Q: What surface of the target does the binder cover?

A: It lies across a set of strands and nearby loops on an HK97 gp10 family phage protein from Snodgrassella, where aromatic side chains sit among charged and polar ones. All structures and outcomes here are computer predictions, not laboratory measurements.

Q: Here is the target: MTMVDFERVCLASLGRVAAKAREGERKEILAVVKRLANELEAATNGLLKVRTPKGVGSYDFEGCDYFWIDLENAETKGRQDLVQFETKFGGYPVRISYLHDSKSRTNFTAVAKNRKSLENSLAKMLYSPVIAELIYSLMNEQRPVNGDEYD

And here is the starting binder: MKTLEELIKEFREFAEAFLKLIDEFIEDLKKNGELSEEKLSEYRFNFLFYINLLKNLAERIEDAIKRMQ

Modelled complex:
Amino acid sequence: MTMVDFERVCLASLGRVAAKAREGERKEILAVVKRLANELEAATNGLLKVRTPKGVGSYDFEGCDYFWIDLENAETKGRQDLVQFETKFGGYPVRISYLHDSKSRTNFTAVAKNRKSLENSLAKMLYSPVIAELIYSLMNEQRPVNGDEYD
Amino acid sequence: MKTLEELIKEFREFAEAFLKLIDEFIEDLKKNGELSEEKLSEYRFNFLFYINLLKNLAERIEDAIKRMQ
Repeated sequence: MTMVDFERVCLASLGRVAAKAREGERKEILAVVKRLANELEAATNGLLKVRTPKGVGSYDFEGCDYFWIDLENAETKGRQDLVQFETKFGGYPVRISYLHDSKSRTNFTAVAKNRKSLENSLAKMLYSPVIAELIYSLMNEQRPVNGDEYD
Repeated sequence: MKTLEELIKEFREFAEAFLKLIDEFIEDLKKNGELSEEKLSEYRFNFLFYINLLKNLAERIEDAIKRMQ
């Protein structure tokens, strides 16, 4: 079938309009994520870099956008996933997820309805023993033994 | 730095956790016949969590193999 699906086109266009209307919330959410990144880099004296958040780049019919924050050890180039986000039309509510139980490898998911809730959820994540251990382990990676120094 | 063996072990463990999520999804469908949009959205989000995590682990495994060469 080669017919244009006007309903799908209309829904996609409405999704873009809704995202524009929520631009303030989007900027606020991204500012919180950027602050998390900057403070993690500062707390680790630049050893851990936060790789730029990557989204899927578009909204679906429900206006959902997904992106991740990952950490990289600047010396070893080791990488570690930190947290996934879902926004609707770029705004609240924001769903977040991160590793919760290292034995069962299950994630924890929370929904943040505003900036304070988002900040509290991210603080709770950073306070989590599992996440703290992931960060500590990434910070303390040993470089591969290669190219022995003559000394 | 994690060894290749450690990375493969993690990959297998996360893959197992993902399979359990898939089983849970299938059981939910069998029990209810249909799922709410909210529940489908939750499954989609959790599926994406594991898919991206496993993708990144595969990249780390490749890097570990390259370091051994």

How do they meet?

A: The binder's second helix makes most of the contacts. Its Phe45 lies among target Tyr66, Glu86 and Arg95, its Phe49 touches Trp68 and Gln84, and its Glu59 and Asp63 form salt bridges with Arg79. The first helix rests against target Leu99 and Arg105. Each design is compared with the reference, the best binder so far, beginning with this one.

Q: What does Glu37His/Phe45Asn do?

A: It is predicted to be tolerated, with no real change, so the reference stays. Binder Asn45 gives up the ring's broad packing but hydrogen bonds to target Gln84, Ser97 and Thr109. His37 removes a negative charge near target Glu62, which now pairs with binder Arg44. These gains may offset the lost packing.

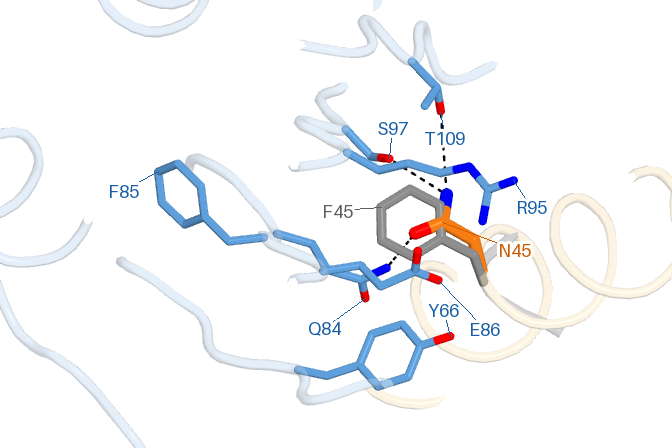
Phe45Asn near target Gln84, Ser97 and Thr109, with the old side chain gray, the new one orange and target residues blue. The close-ups each come from a single predicted structure, whose polar contacts are dashed; the text goes by what most predictions agree on, which may be fewer bonds.

Q: And Glu10Arg/Asn52Leu?

A: The pair is predicted to be severely damaging. Binder Glu10 lay against target Arg105, and Asn52 against Trp68. Arg10 might repel Arg105, but no reliable complex emerges, so the cause stays uncertain.

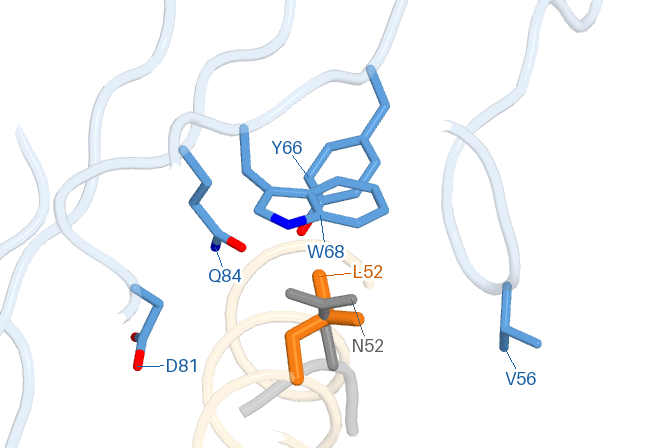
Asn52Leu with target Trp68, Asp81 and Gln84.

Q: How does Glu42Asp/Phe45Gln fare?

A: Severe damage is predicted. Binder Glu42 only grazed target Arg95, while Phe45 packed widely across the strands. Losing the ring is an incomplete explanation, since the Asn45 design held up, and the binder's placement is too uncertain to reveal new contacts.

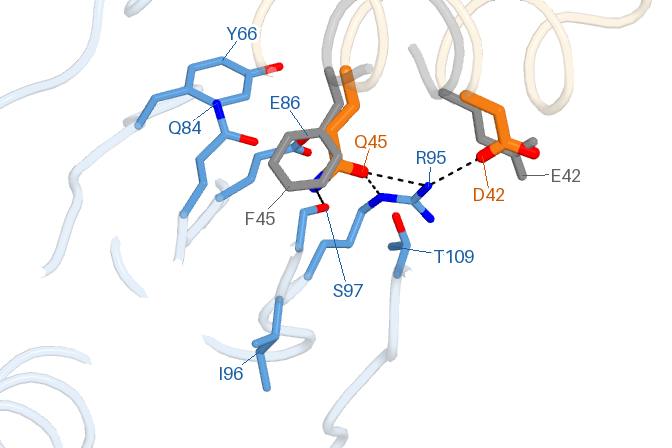
Glu42Asp/Phe45Gln with target Tyr66, Glu86 and Arg95.

Q: What about Phe45Arg/Leu53Ile?

A: This is predicted to be advantageous, and it becomes the reference. Binder Arg45 keeps the packing against target Tyr66, Arg95 and Thr109 and adds a salt bridge to Glu86, despite the like charge of Arg95. Ile53 packs against target Trp68 and Asp81, whereas leucine only brushed Asp81. Either substitution could contribute.

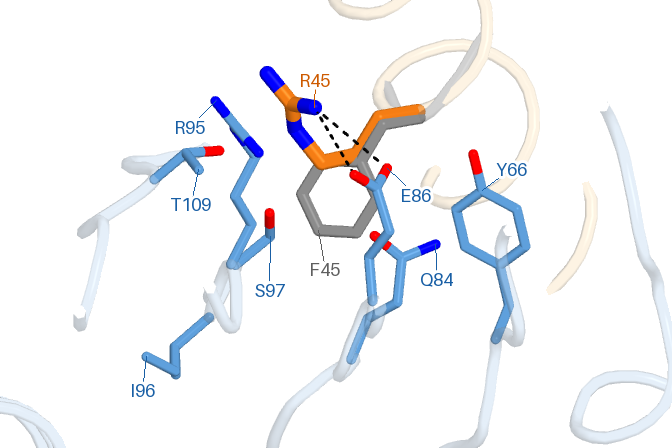
Phe45Arg among target Tyr66, Glu86, Arg95 and Thr109.

Q: What happens with Phe49Trp?

A: The substitution is predicted to be advantageous and is carried forward. The binder's larger ring keeps target Gln84, Ser97 and Asn107, and trades Trp68 and Tyr98 for Leu99 and Thr106. Tryptophan probably covers this partly polar patch more fully.

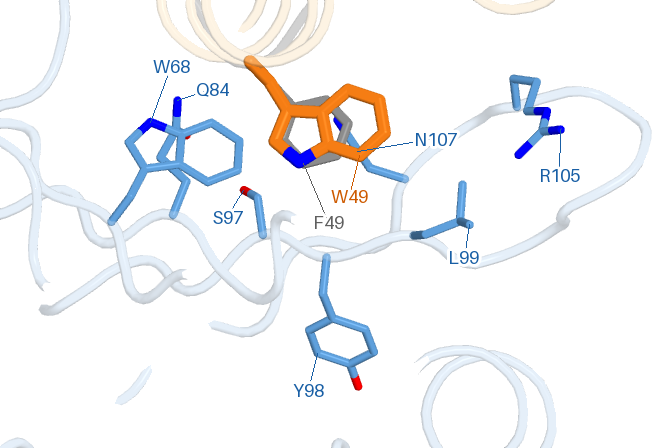
Phe49Trp with target Trp68, Gln84, Ser97, Leu99 and Asn107.

Q: And Phe14Leu/Trp49Phe?

A: Together they are predicted to be highly damaging. Binder Phe14 packed on target Leu99 and Arg105, and Trp49 also touched Leu99. Shrinking both may leave that area poorly covered, though no dependable structure shows it. Phe49 served in earlier references, so its return is probably not the whole cause.

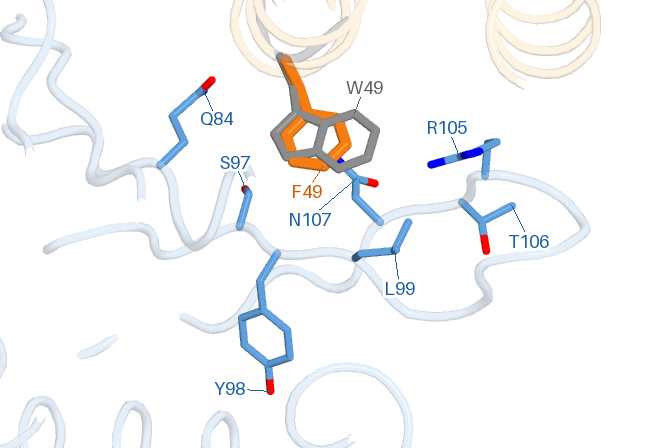
Trp49Phe with target Gln84, Leu99, Thr106 and Asn107.

Q: What comes of Phe14Asn/Asn52Arg?

A: It is predicted to be tolerated, about level with the reference, and is not kept. Binder Asn14 retains target Arg105 but loses Leu99. Arg52 still lies on target Trp68 and adds salt bridges to Asp70 and Asp81, while the binder's Asp63 loses Arg79. Gains and losses may cancel.

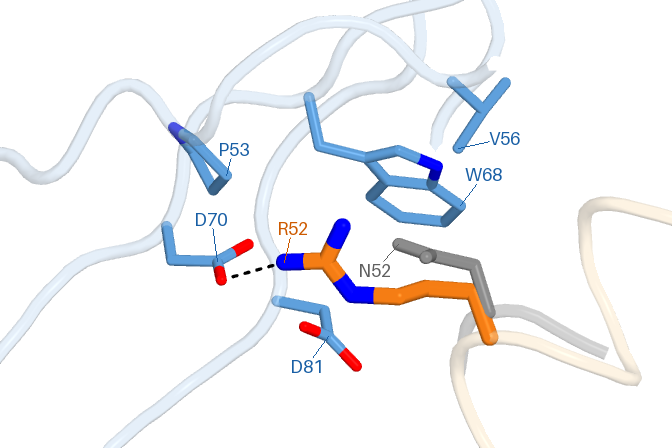
Asn52Arg with target Trp68, Asp70 and Asp81.

Q: How about Lys2Ala/Trp49Leu?

A: The prediction is strongly damaging. Binder Lys2 bonded to target Glu141 through its backbone, which alanine also has. That makes the loss of the broad Trp49 ring the likelier cause, but the substitutions come together and the binder finds no convincing position.

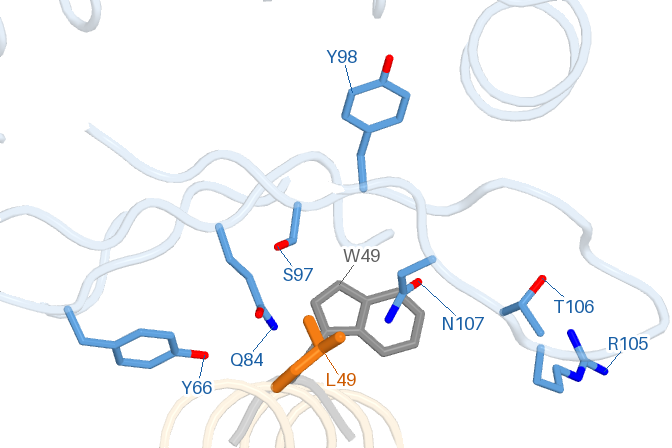
Trp49Leu with target Gln84, Ser97, Thr106 and Asn107.

Q: What does Ser41Gln/Asp63Thr do?

A: It is predicted to be very damaging. Binder residue 41 hardly reaches target Glu86 in either form, while Thr63 drops the salt bridge to Arg79. Binder Met1 and Arg44 also lose hydrogen bonds to target Gln142 and Tyr66. The lost salt bridge may matter, but it also disappeared in the tolerated Phe14Asn/Asn52Arg design.

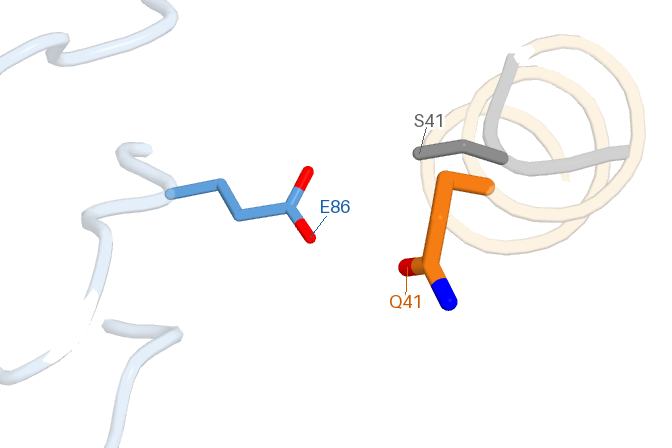
Ser41Gln beside target Glu86.

Q: And Phe14Trp/Arg60Gln?

A: This design is predicted to be advantageous and takes over as the reference. Binder Trp14 packs on target Leu99 and Arg105, as phenylalanine did, and Gln60 keeps the hydrogen bond to the backbone of Arg79. Binder Glu13 and Trp49 now also pack on Arg105. Closer enclosure of Arg105 could help, as could removing a positive charge beside Arg79.

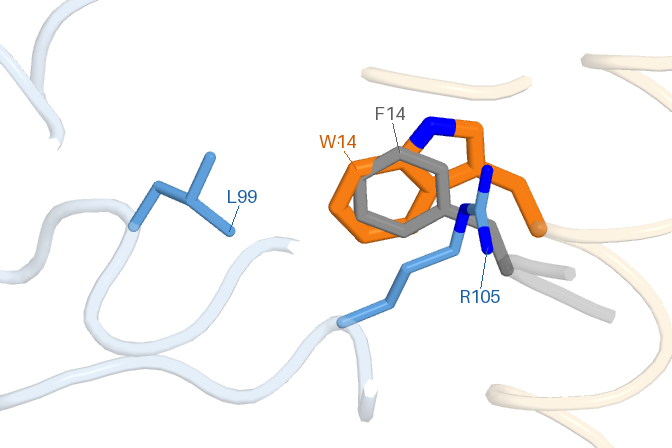
Phe14Trp with target Leu99 and Arg105.

Q: What is the result of Arg45Gln/Gln60Arg?

A: It is predicted to be heavily damaging. Binder Gln45 touches only target Arg95, losing the Glu86 salt bridge and the packing on Tyr66 and Thr109. Arg60 still bonds to the Arg79 backbone but does not pack on that residue. The larger loss of contact at position 45 suggests it matters more.

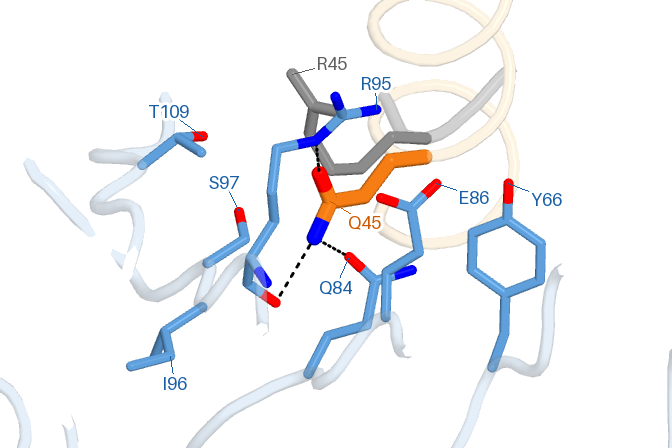
Arg45Gln with target Tyr66, Glu86, Arg95 and Thr109.

Q: What about Glu13Met/Asn46Leu?

A: These substitutions are predicted to be severely damaging. Binder Met13 still packs on target Arg105 but cannot form a salt bridge, and the Leu46 side chain cannot hydrogen bond to Asn107. Hydrophobic groups seem poor replacements for these polar partners, though their separate effects are unknown.

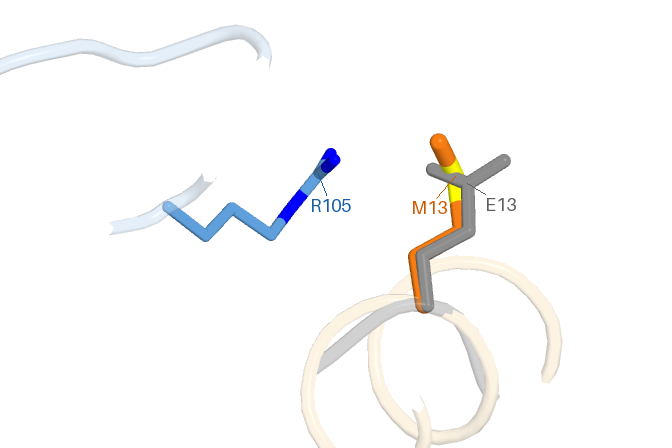
Glu13Met beside target Arg105.

Q: How does Arg45Ala/Asp63Phe compare?

A: Against the reference, it is predicted to be highly damaging. Binder Ala45 reaches only target Arg95, and Phe63 merely skims Arg79. Both positions lose their salt bridges, and new hydrogen bonds from binder Ser41 and Asn52 apparently do not compensate.

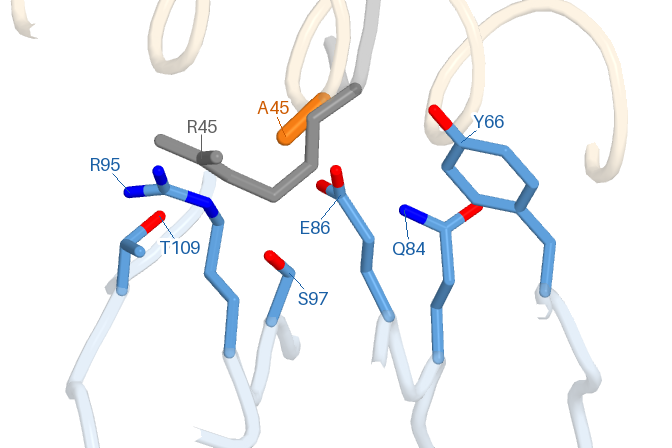
Arg45Ala with target Tyr66, Gln84, Glu86 and Arg95.

Q: And Met1Leu/Arg45Lys?

A: Here the predicted effect is strongly damaging. Binder Lys45 keeps the salt bridge to target Glu86 but loses Tyr66, Gln84 and Thr109. Leu1 keeps target Thr76 but loses Pro144 and the backbone bond to Gln142. Arginine's flat, hydrogen-bonding tip may offer more than charge, although Leu1 could share the blame.

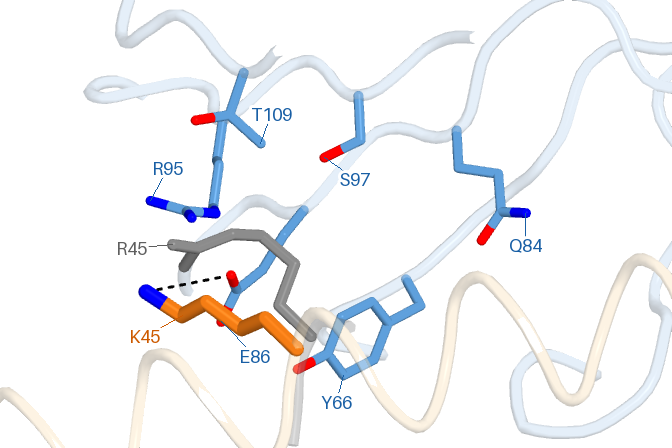
Arg45Lys with target Tyr66, Glu86, Arg95 and Thr109.

Q: What does Tyr50Ser/Asn52Tyr do?

A: It is predicted to be damaging, plainly though not severely. Binder Ser50 appears too short to keep the hydrogen bond to the backbone of target Arg105. Tyr52 stays on target Trp68 and swaps a hydrogen bond with Asp81 for one with Asp70. Either change could be responsible.

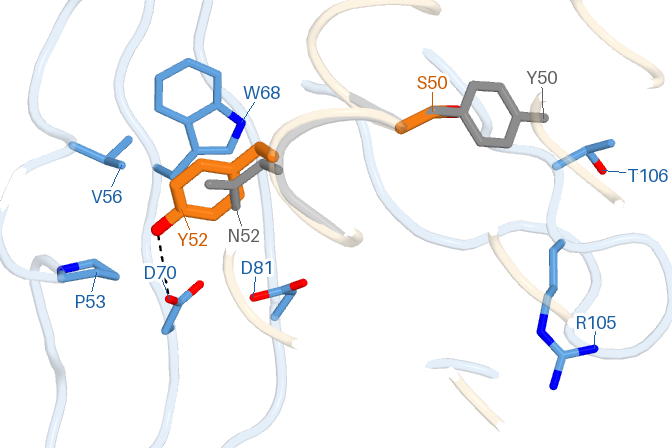
Tyr50Ser/Asn52Tyr with target Trp68, Asp70, Asp81 and Arg105.

Q: What about Asn52Asp?

A: This substitution is predicted to be severely damaging. Binder residue 52 still packs on target Trp68, but its hydrogen bond to Asp81 gives way to a close approach of negative charges. Binder Arg45 and Trp49 also lose packing on Glu86 and Arg105. Since the shape barely changes, repulsion is the likely cause.

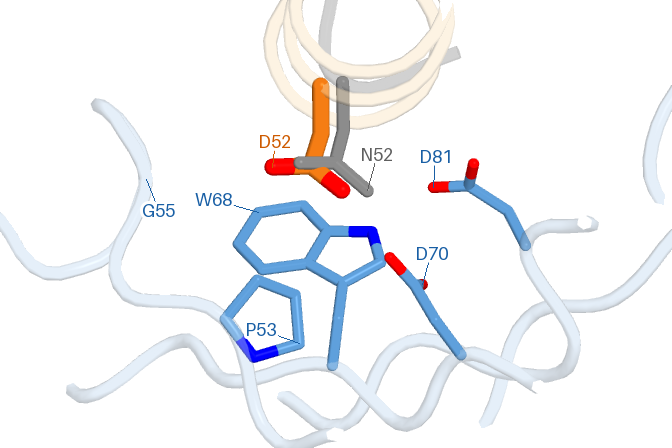
Asn52Asp with target Trp68, Asp70 and Asp81.

Q: And Arg45Ala?

A: It is predicted to be very damaging. Binder Ala45 keeps only a backbone hydrogen bond to target Gln84, losing the packing and the Glu86 salt bridge. This isolates the value of the Arg45 side chain, and suggests the earlier Arg45Ala/Asp63Phe design would have suffered even without Phe63.

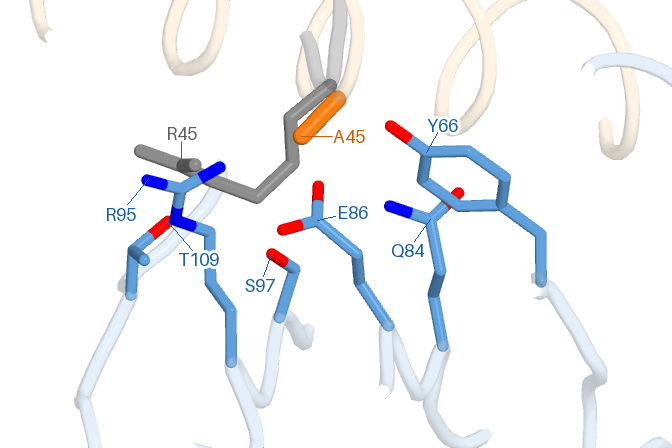
Arg45Ala with target Tyr66, Gln84, Glu86 and Thr109.

Q: Which design is best overall?

A: The reference carrying Phe14Trp/Phe45Arg/Phe49Trp/Leu53Ile/Arg60Gln is predicted to bind far better than the start, and its interface is modelled with confidence.

Its sequence is: MKTLEELIKEFREWAEAFLKLIDEFIEDLKKNGELSEEKLSEYRRNFLWYINILKNLAEQIEDAIKRMQ

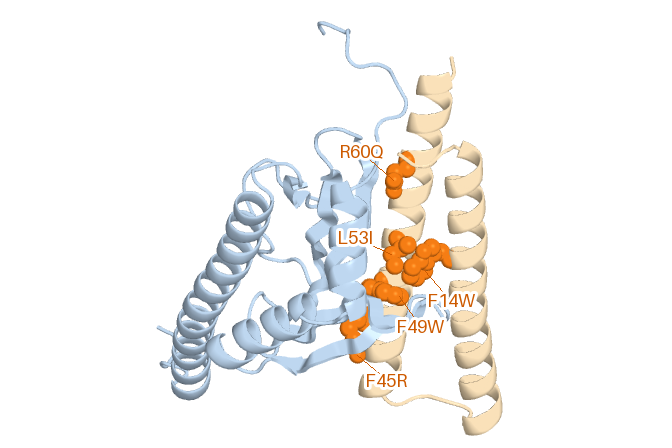
The final complex, with the target pale blue, the binder pale orange and side chains that differ from the start as orange spheres.

Q: What does this target want from a binder?

A: The predictions favor arginine at binder position 45, packing on target Tyr66 and pairing with Glu86, and tryptophan at 49, spanning Gln84, Leu99 and Asn107. Position 52 suits a hydrogen-bond donor such as asparagine facing target Asp81. These positions have the most direct support.

Evidence from paired substitutions favors Trp14, Glu13 and Tyr50 on the binder around target Arg105, Asn46 facing Asn107, Ile53 against Asp81, and Gln60 and Asp63 beside Arg79.

The predictions argue most directly against alanine at 45 and a negative charge at 52. Less certainly, they disfavor glutamine or lysine at 45, smaller side chains at 49, and hydrophobic replacements for the binder's salt-bridging and hydrogen-bonding residues.